Designing a minibinder against an ASCH domain-containing protein

The target is an ASCH domain-containing protein.

Target sequence: MNVRDIQIRELPSLFEVEESEQILLFSIKPEFSELILSGKKTVELRKQVPKKKSRYAIIYESSPSKGITGLFVIKSIQVKPIREISRLLSEACVSSQFLGEYYRGYNKGVVIEIENAFRFERKMSLYALRELMDFAPPQDFCYFDVNLVQEVLR

Starting binder: MSRREERRLLERLRRLARRELGIDDEAFRRAVEQVREAGDPDGRFSRRAIIALLLLLMASGRRARR

Modelled complex:
């Protein structure tokens, strides 16, 4: 198996979690996805805290790419005051202006620290995903759910 | 999942992997075995194993070419 940054032992570790635990999936613009996958972007910024804990997040690249291109390992998810987040511009690969607009009207934001990122050799397109499961790209994030695969078996 | 459901899902995945990812049948079979070896000792192919297989196939899509 020629997997650049993914070891076979790492993939099975997804099953060491409880049966009910989910794998996060984020919709991410292609340019930011590339920054994550190259290791330059180590912080992802959001407004909503995921209610269910997850160690892994699948990257769904939004338009124009429209597909799954990799995954990342979550180091932590923390709510922080905007003042503290403004010190993470480099890690988040965003400008101060972008941060200000993104968090307009917010006192706190959600900081997702990325431990590692793994680029898949091939993109799984939105259309191919829909052949396997009932998949709709989320506005922000959702859970990549084993039950979606089961729907295809019907 | 039943053995029948497992066979149907794996056959769908095999066709998809060949068409979309360029993975030939030999490479697909090896990927399935890798996931089985890393999973339950009794050889059962769980629903989480299907997710792992999908991720593994996406990570290794070049195996159909030499």
């Amino acid at each position: 198996m020629n997997v650049r940054d993914i070891q076979i032992r790492e993939l099975p570790s997804l099953f060491e979690v409880e049966e009910s635990e989910q794998i996060l999936l984020f919709s991410i613009k292609p340019e930011f996805s590339e920054l994550i996958l190259s290791g330059k972007k180590t912080v992802e910024l959001r407004k909503q805290v995921p209610k269910k804990k997850s160690r892994y997040a699948i990257i769904y690249e939004s338009s124009p790419s429209k597909g799954i291109t990799g995954l990342f390992v979550i180091k932590s998810i923390q709510v922080k005051p905007i003042r503290e987040i403004s010190r993470l511009l480099s890690e988040a690969c965003v400008s101060s202006q972008f941060l200000g607009e993104y968090y307009r009207g917010y006192n706190k934001g959600v900081v997702i620290e990325i431990e590692n990122a793994f680029r898949f050799e091939r993109k799984m397109s939105l259309y191919a995903l829909r052949e396997l499961m009932d998949f709709a790209p989320p506005q922000d994030f959702c859970y990549f759910d084993v039950n979606l695969v089961q729907e295809v078996l019907r | 999942m039943s053995r029948r459901e497992e066979r149907r899902l794996l056959e769908r995945l095999r066709r998809l992997a060949r068409r979309e990812l360029g993975i030939d049948d030999e490479a697909f079979r090896r990927a399935v075995e890798q996931v089985r070896e890393a999973g339950d000792p009794d050889g059962r192919f769980s629903r989480r194993a299907i997710i792992a297989l999908l991720l593994l196939l996406m990570a290794s899509g070049r195996r159909a070419r030499r």

All structures and effects described here come from a computational model, so they are plausible predictions that no experiment has checked.

What happens if we swap L to A at position 21 and G to A at position 61 of the starting binder, our baseline?

Prediction: The pair is expected to destabilize the complex greatly. Binder L21, in helix 1, lay against target R122 and M124, while loop residue G61 only grazed the target. The mutant has no reliable placement, perhaps because it loses leucine's bulk, though either swap could contribute.

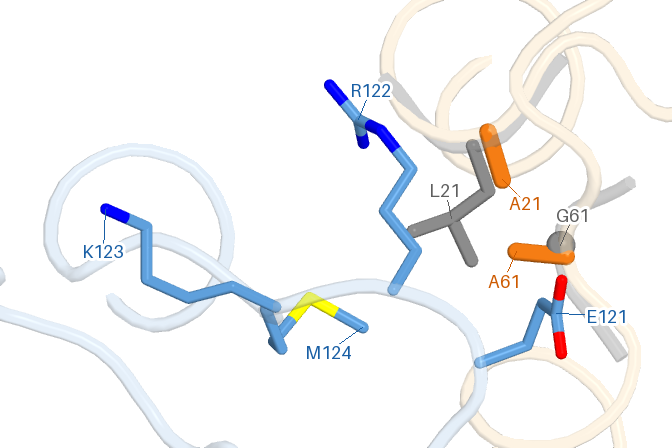
L to A at position 21 and G to A at position 61, with old side chains gray, new ones orange and target E121 through M124 blue. In every panel, a dashed line is a polar contact in that particular model; a bond that most other predictions lack is treated as absent in the text.

How about M to I at position 58, in helix 3?

Prediction: Computed affinity falls. Binder M58 nestled among target I68, F120 and M124. The mutant's position is uncertain, but a shorter, branched isoleucine may fit this patch less well than flexible methionine.

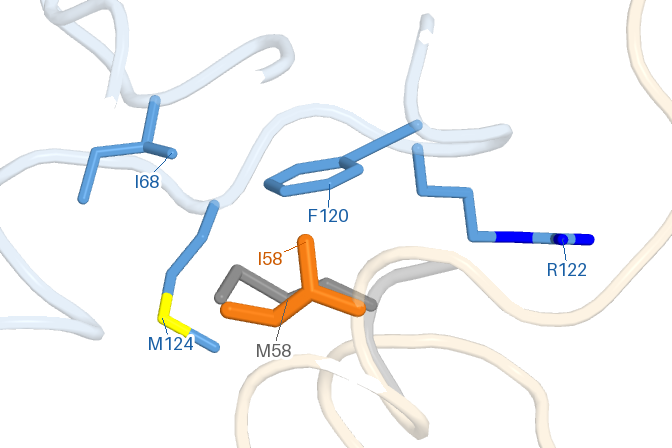
M to I at position 58, with target I68, F120, R122 and M124.

What does E to I at position 20, in helix 1, do?

Prediction: It destabilizes the modelled complex. Binder E20 touched target A128 and sat near the like charge of target E131. Removing that repulsion sounds helpful, and with no dependable structure for the mutant, the loss goes unexplained.

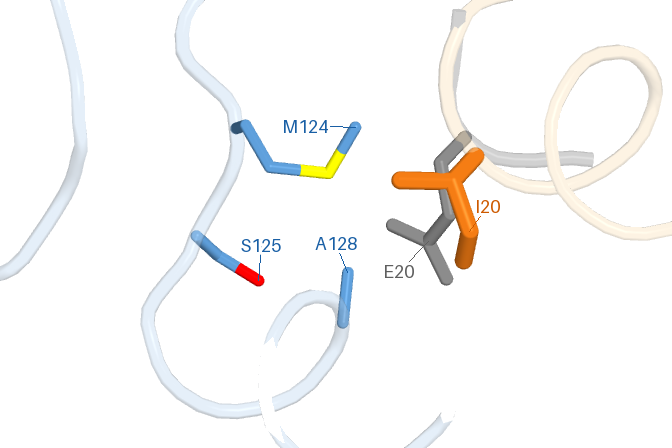
E to I at position 20, overlaid on the baseline pose, with target M124, S125 and A128.

Suppose we combine E to M at position 5 with G to Y at position 61?

Prediction: Expected affinity drops. Binder E5, in helix 1, brushed target L153, and binder G61 brushed target E121 and R122. No clear binding mode emerges. The loop may need glycine's flexibility, but the two effects cannot be separated.

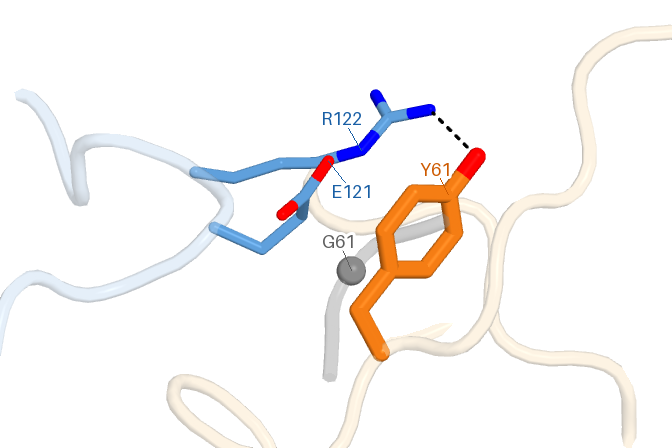
G to Y at position 61, with target E121 and R122.

What follows from L to F at position 16, in helix 1?

Prediction: The complex is predicted to be less stable. Binder L16 fitted between target M124, A128 and L132. An aromatic ring may be too bulky there, although the mutant cannot be placed with confidence.

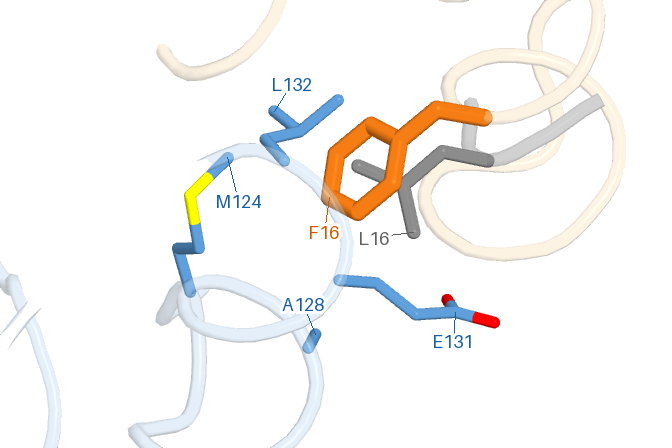
L to F at position 16, with target M124, A128, E131 and L132.

In the binder's tail, what about R to K at position 62 with A to P at position 64?

Prediction: Computed affinity rises sharply, and this mutant becomes the baseline. Binder R62 only skimmed the target, and A64 had no lasting contact. Now K62 makes a backbone hydrogen bond to target R122, and P64 rests against that same residue. This seems to outweigh the loss of binder L55's packing on target F120 and binder M58's backbone bond to target E121. Proline may stiffen the tail, but the credit belongs to the pair.

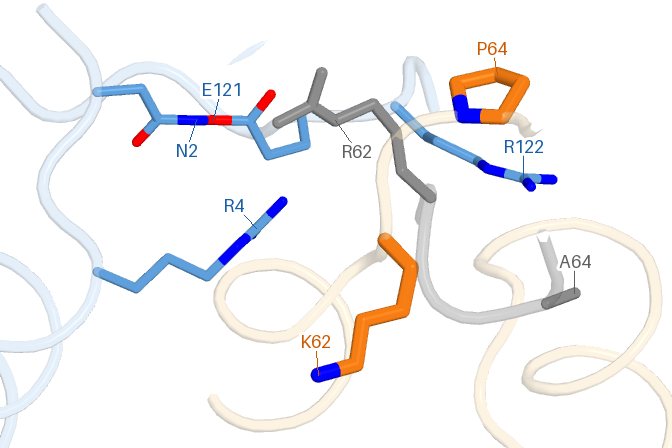
R to K at position 62 and A to P at position 64, with target N2, R4, E121 and R122.

How does E to F at position 20 fare?

Prediction: It strongly destabilizes the modelled complex. Binder E20 made a backbone hydrogen bond to target R122, whereas phenylalanine lies across target Y127, A128 and E131. Despite gains elsewhere, binder R19 loses its salt bridge to target E131. Taken with the isoleucine mutant, this suggests that position 20 prefers a polar residue.

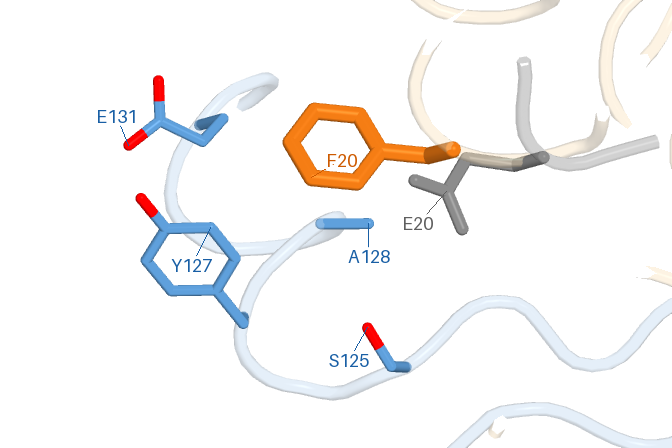
E to F at position 20, with target S125, Y127, A128 and E131.

And L to H at position 9 together with R to E at position 63?

Prediction: Expected affinity falls steeply. Binder L9, in helix 1, touched target L153, and binder R63, in the tail, formed a salt bridge with target E121. The mutant's arrangement is unresolved. Poorer hydrophobic packing, charge repulsion or both could be responsible.

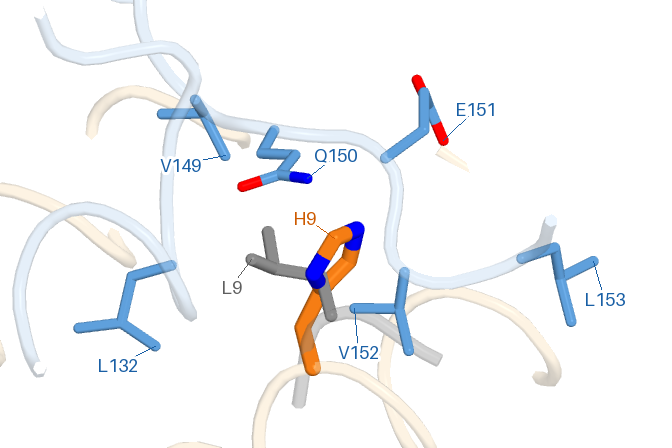
L to H at position 9, with target L132, V149, V152 and L153.

What would Q to R at position 34, in helix 2, change?

Prediction: The complex is computed to be much less stable. Binder Q34 had no persistent contact in this baseline, and arginine just reaches target I8, while binder R47 gains a hydrogen bond to target N147. These contacts do not explain the decline.

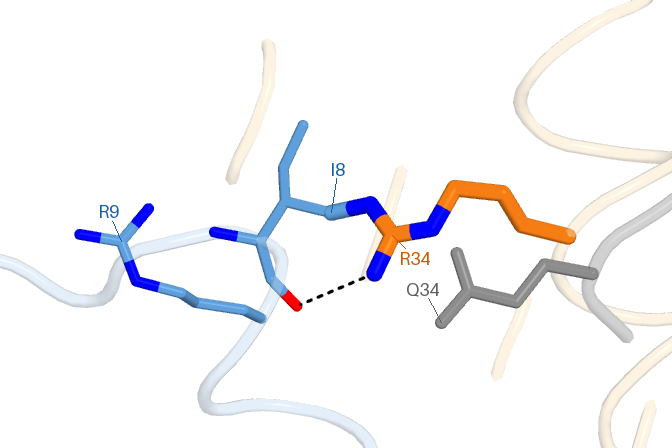
Q to R at position 34, with target I8 and R9.

What if we pair L to E at position 21 with A to F at position 59?

Prediction: Modelled affinity drops heavily. Binder L21 leaned on target M124, and binder A59, in helix 3, on target F120. No trustworthy structure results. A charge in one hydrophobic contact or crowding in the other could be the cause.

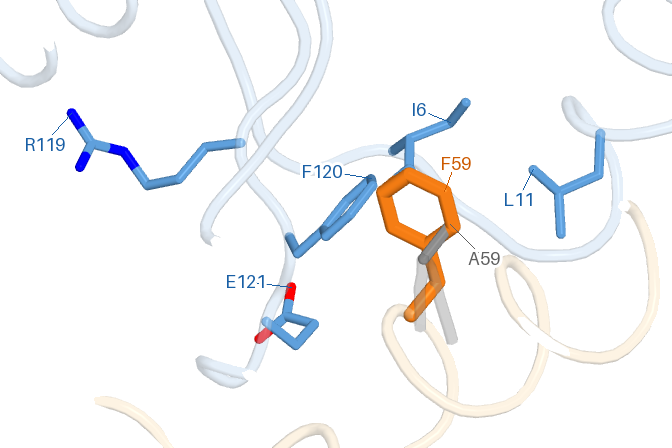
A to F at position 59, with target I6, L11 and F120.

Where does R to P at position 48, in helix 3, lead?

Prediction: It is expected to destabilize the complex severely. Binder R48 hydrogen-bonded to the backbone of target V17 and E18. Proline cannot donate such bonds and may distort the helix, though the mutant's geometry is uncertain.

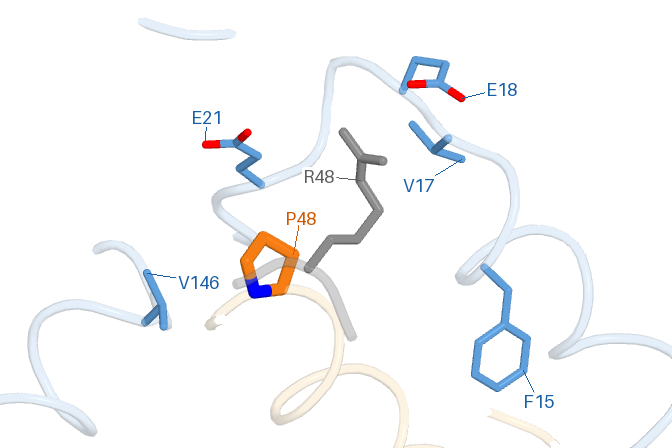
R to P at position 48, overlaid on the baseline pose, with target F15, V17, E18 and E21.

And if R to P at position 48 comes with M to I at position 58?

Prediction: Computed affinity again falls far below the baseline. The swaps disturb both the bonds to target V17 and E18 and the packing on target I68, F120 and M124, leaving no convincing fit. Each was also unfavorable alone.

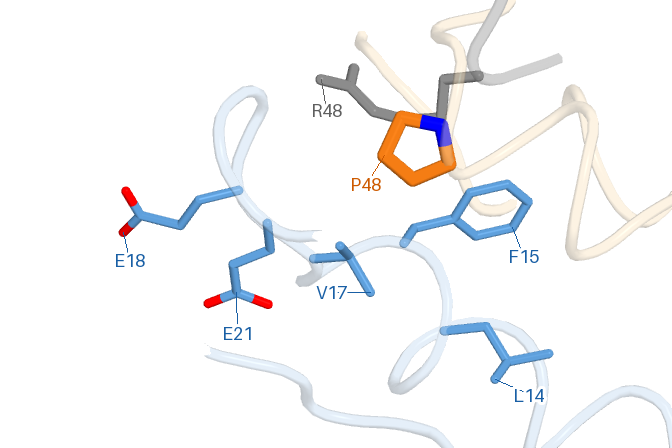
R to P at position 48, with target L14, F15, V17, E18 and E21.

What comes of I to L at position 50, in helix 3?

Prediction: The modelled complex is greatly destabilized. Binder I50 had no consistent contact, whereas leucine meets target V146, and binder R47 and R48 gain hydrogen bonds. Binder E20 also ends up near target E131, a possible repulsion, but the contacts hardly account for so large a loss.

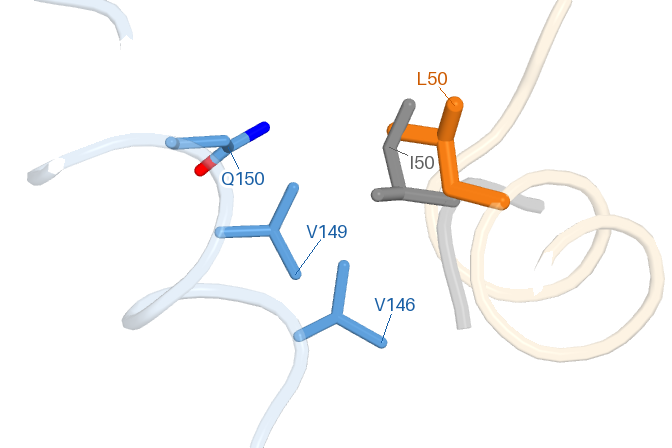
I to L at position 50, with target V146, V149 and Q150.

How does R to A at position 48 turn out?

Prediction: Expected affinity plunges. Alanine cannot replace arginine's bonds to the backbone of target V17 and E18, and the mutant finds no definite placement. Since alanine suits helices, losing arginine probably mattered in the proline mutants too.

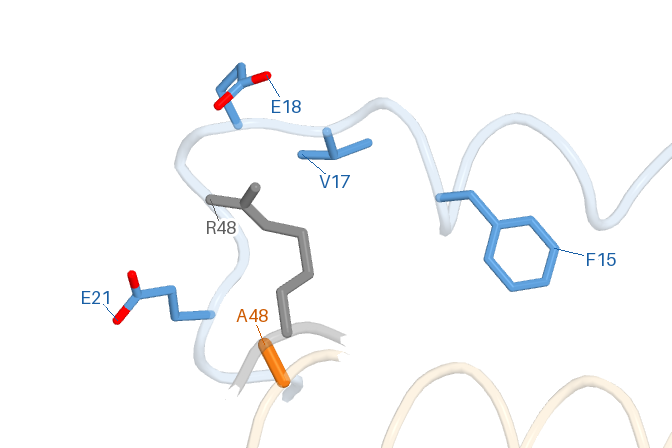
R to A at position 48, overlaid on the baseline pose, with target F15, V17, E18 and E21.

What about R to W at position 63?

Prediction: This swap is predicted to destabilize the complex. Binder R63 paired with target E121, while tryptophan finds no steady partner. Binder E20 and K62 also lose their backbone bonds to target R122, so the salt bridge may hold this region in place.

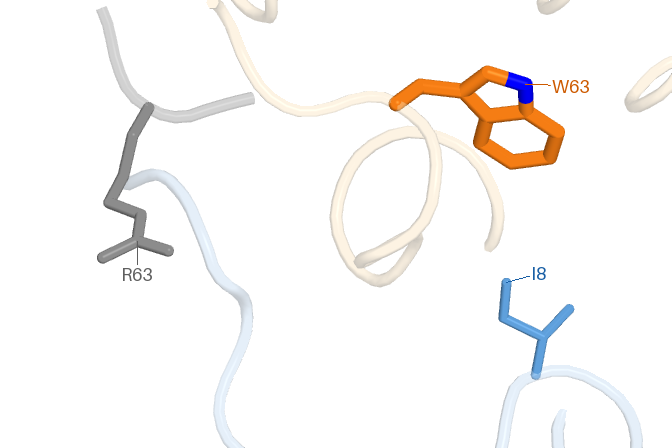
R to W at position 63, with the baseline overlaid on the mutant's pose and target I8 drawn.

Suppose helix 1 takes R to V at position 8 and L to Q at position 21?

Prediction: Computed affinity falls a long way. Binder R8 hydrogen-bonded to the backbone of target L153, and valine makes no lasting contact. Glutamine still touches target M124 but is more polar than leucine. Either change may be costly.

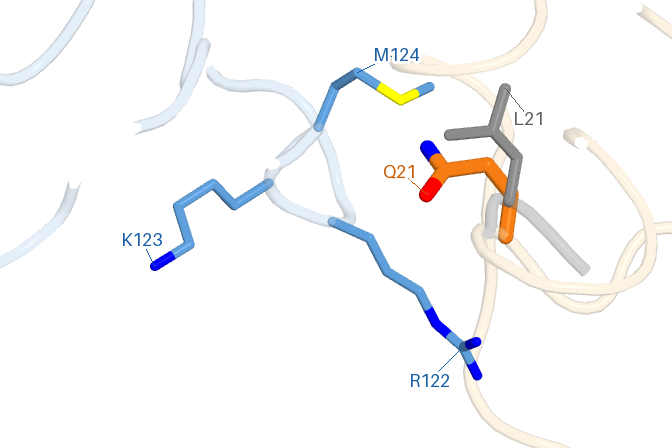
L to Q at position 21, with target R122, K123 and M124.

What happens with I to K at position 51, in helix 3?

Prediction: The swap stabilizes the modelled complex and joins the baseline. Binder I51 lay against target F144, D145 and V146. Lysine keeps the contacts with F144 and V146 and adds a hydrogen bond to the backbone of target E21. Its hydrocarbon stem apparently preserves packing while its amine reaches a polar partner. Helix 1 also gains contacts with target L148, V152 and R154.

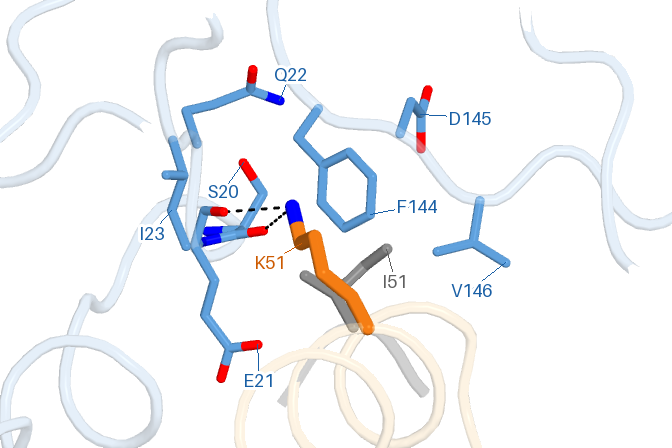
I to K at position 51, with target E21, F144, D145 and V146.

How does L to F at position 13, in helix 1, compare?

Prediction: Expected affinity is much lower. Both side chains touch target L132, but binder E5, R8 and L9 lose their packing on target L153, R154 and L148, respectively. The larger ring may nudge the helix away.

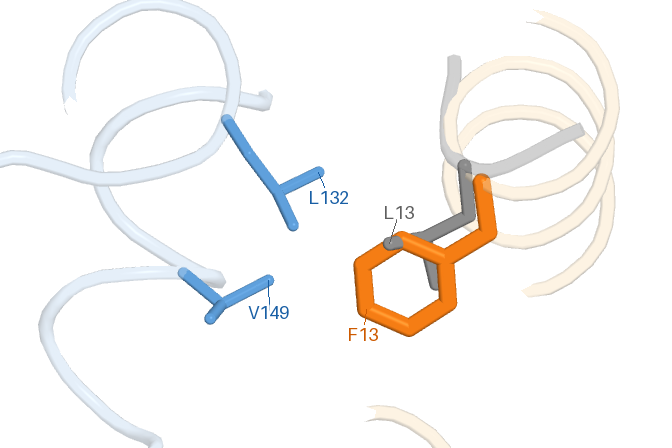
L to F at position 13, with target L132 and V149.

What do L to A at position 21 and K to I at position 51 do together?

Prediction: They are computed to destabilize the complex greatly. The swaps remove the leucine beside target M124 and the amine that bonded to target E21, and the mutant cannot be reliably placed. It differs from the previous baseline only at position 21, which points to the importance of that leucine.

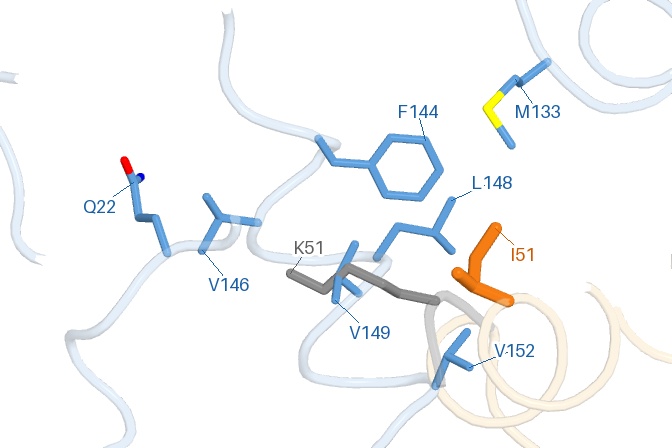
K to I at position 51, with target Q22, F144 and V146.

The best design carries R to K at position 62, A to P at position 64 and I to K at position 51. Its interface is confidently modelled, and its predicted affinity is far above that of the starting binder.

Final sequence: MSRREERRLLERLRRLARRELGIDDEAFRRAVEQVREAGDPDGRFSRRAIKALLLLLMASGKRPRR

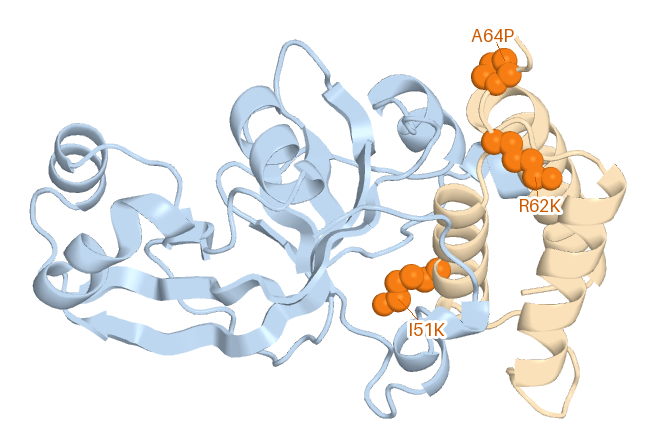
The final complex, with the target pale blue, the binder pale orange and side chains that differ from the start as orange spheres.

So what does this target want? The predictions favor a closely fitted hydrophobic center: binder L13, L16 and L21 against the target surface formed by M124, A128 and L132, and a flexible M58 against target I68, F120 and M124. Binder L54 and L55 extend that center to target F144, though neither was varied.

Around it, they favor long, positively charged side chains: binder R48 and K51 toward the target loop around E21, and binder R63 near target E121. They also favor keeping binder E20, Q34 and I50, and placing the K62 and P64 pair beside target R122. They argue against phenylalanine at binder positions 13 and 16, hydrophobic replacements at 20, isoleucine at 58, the loss of arginine at 48 or 63 and, on the evidence of paired swaps, small or polar residues at 21.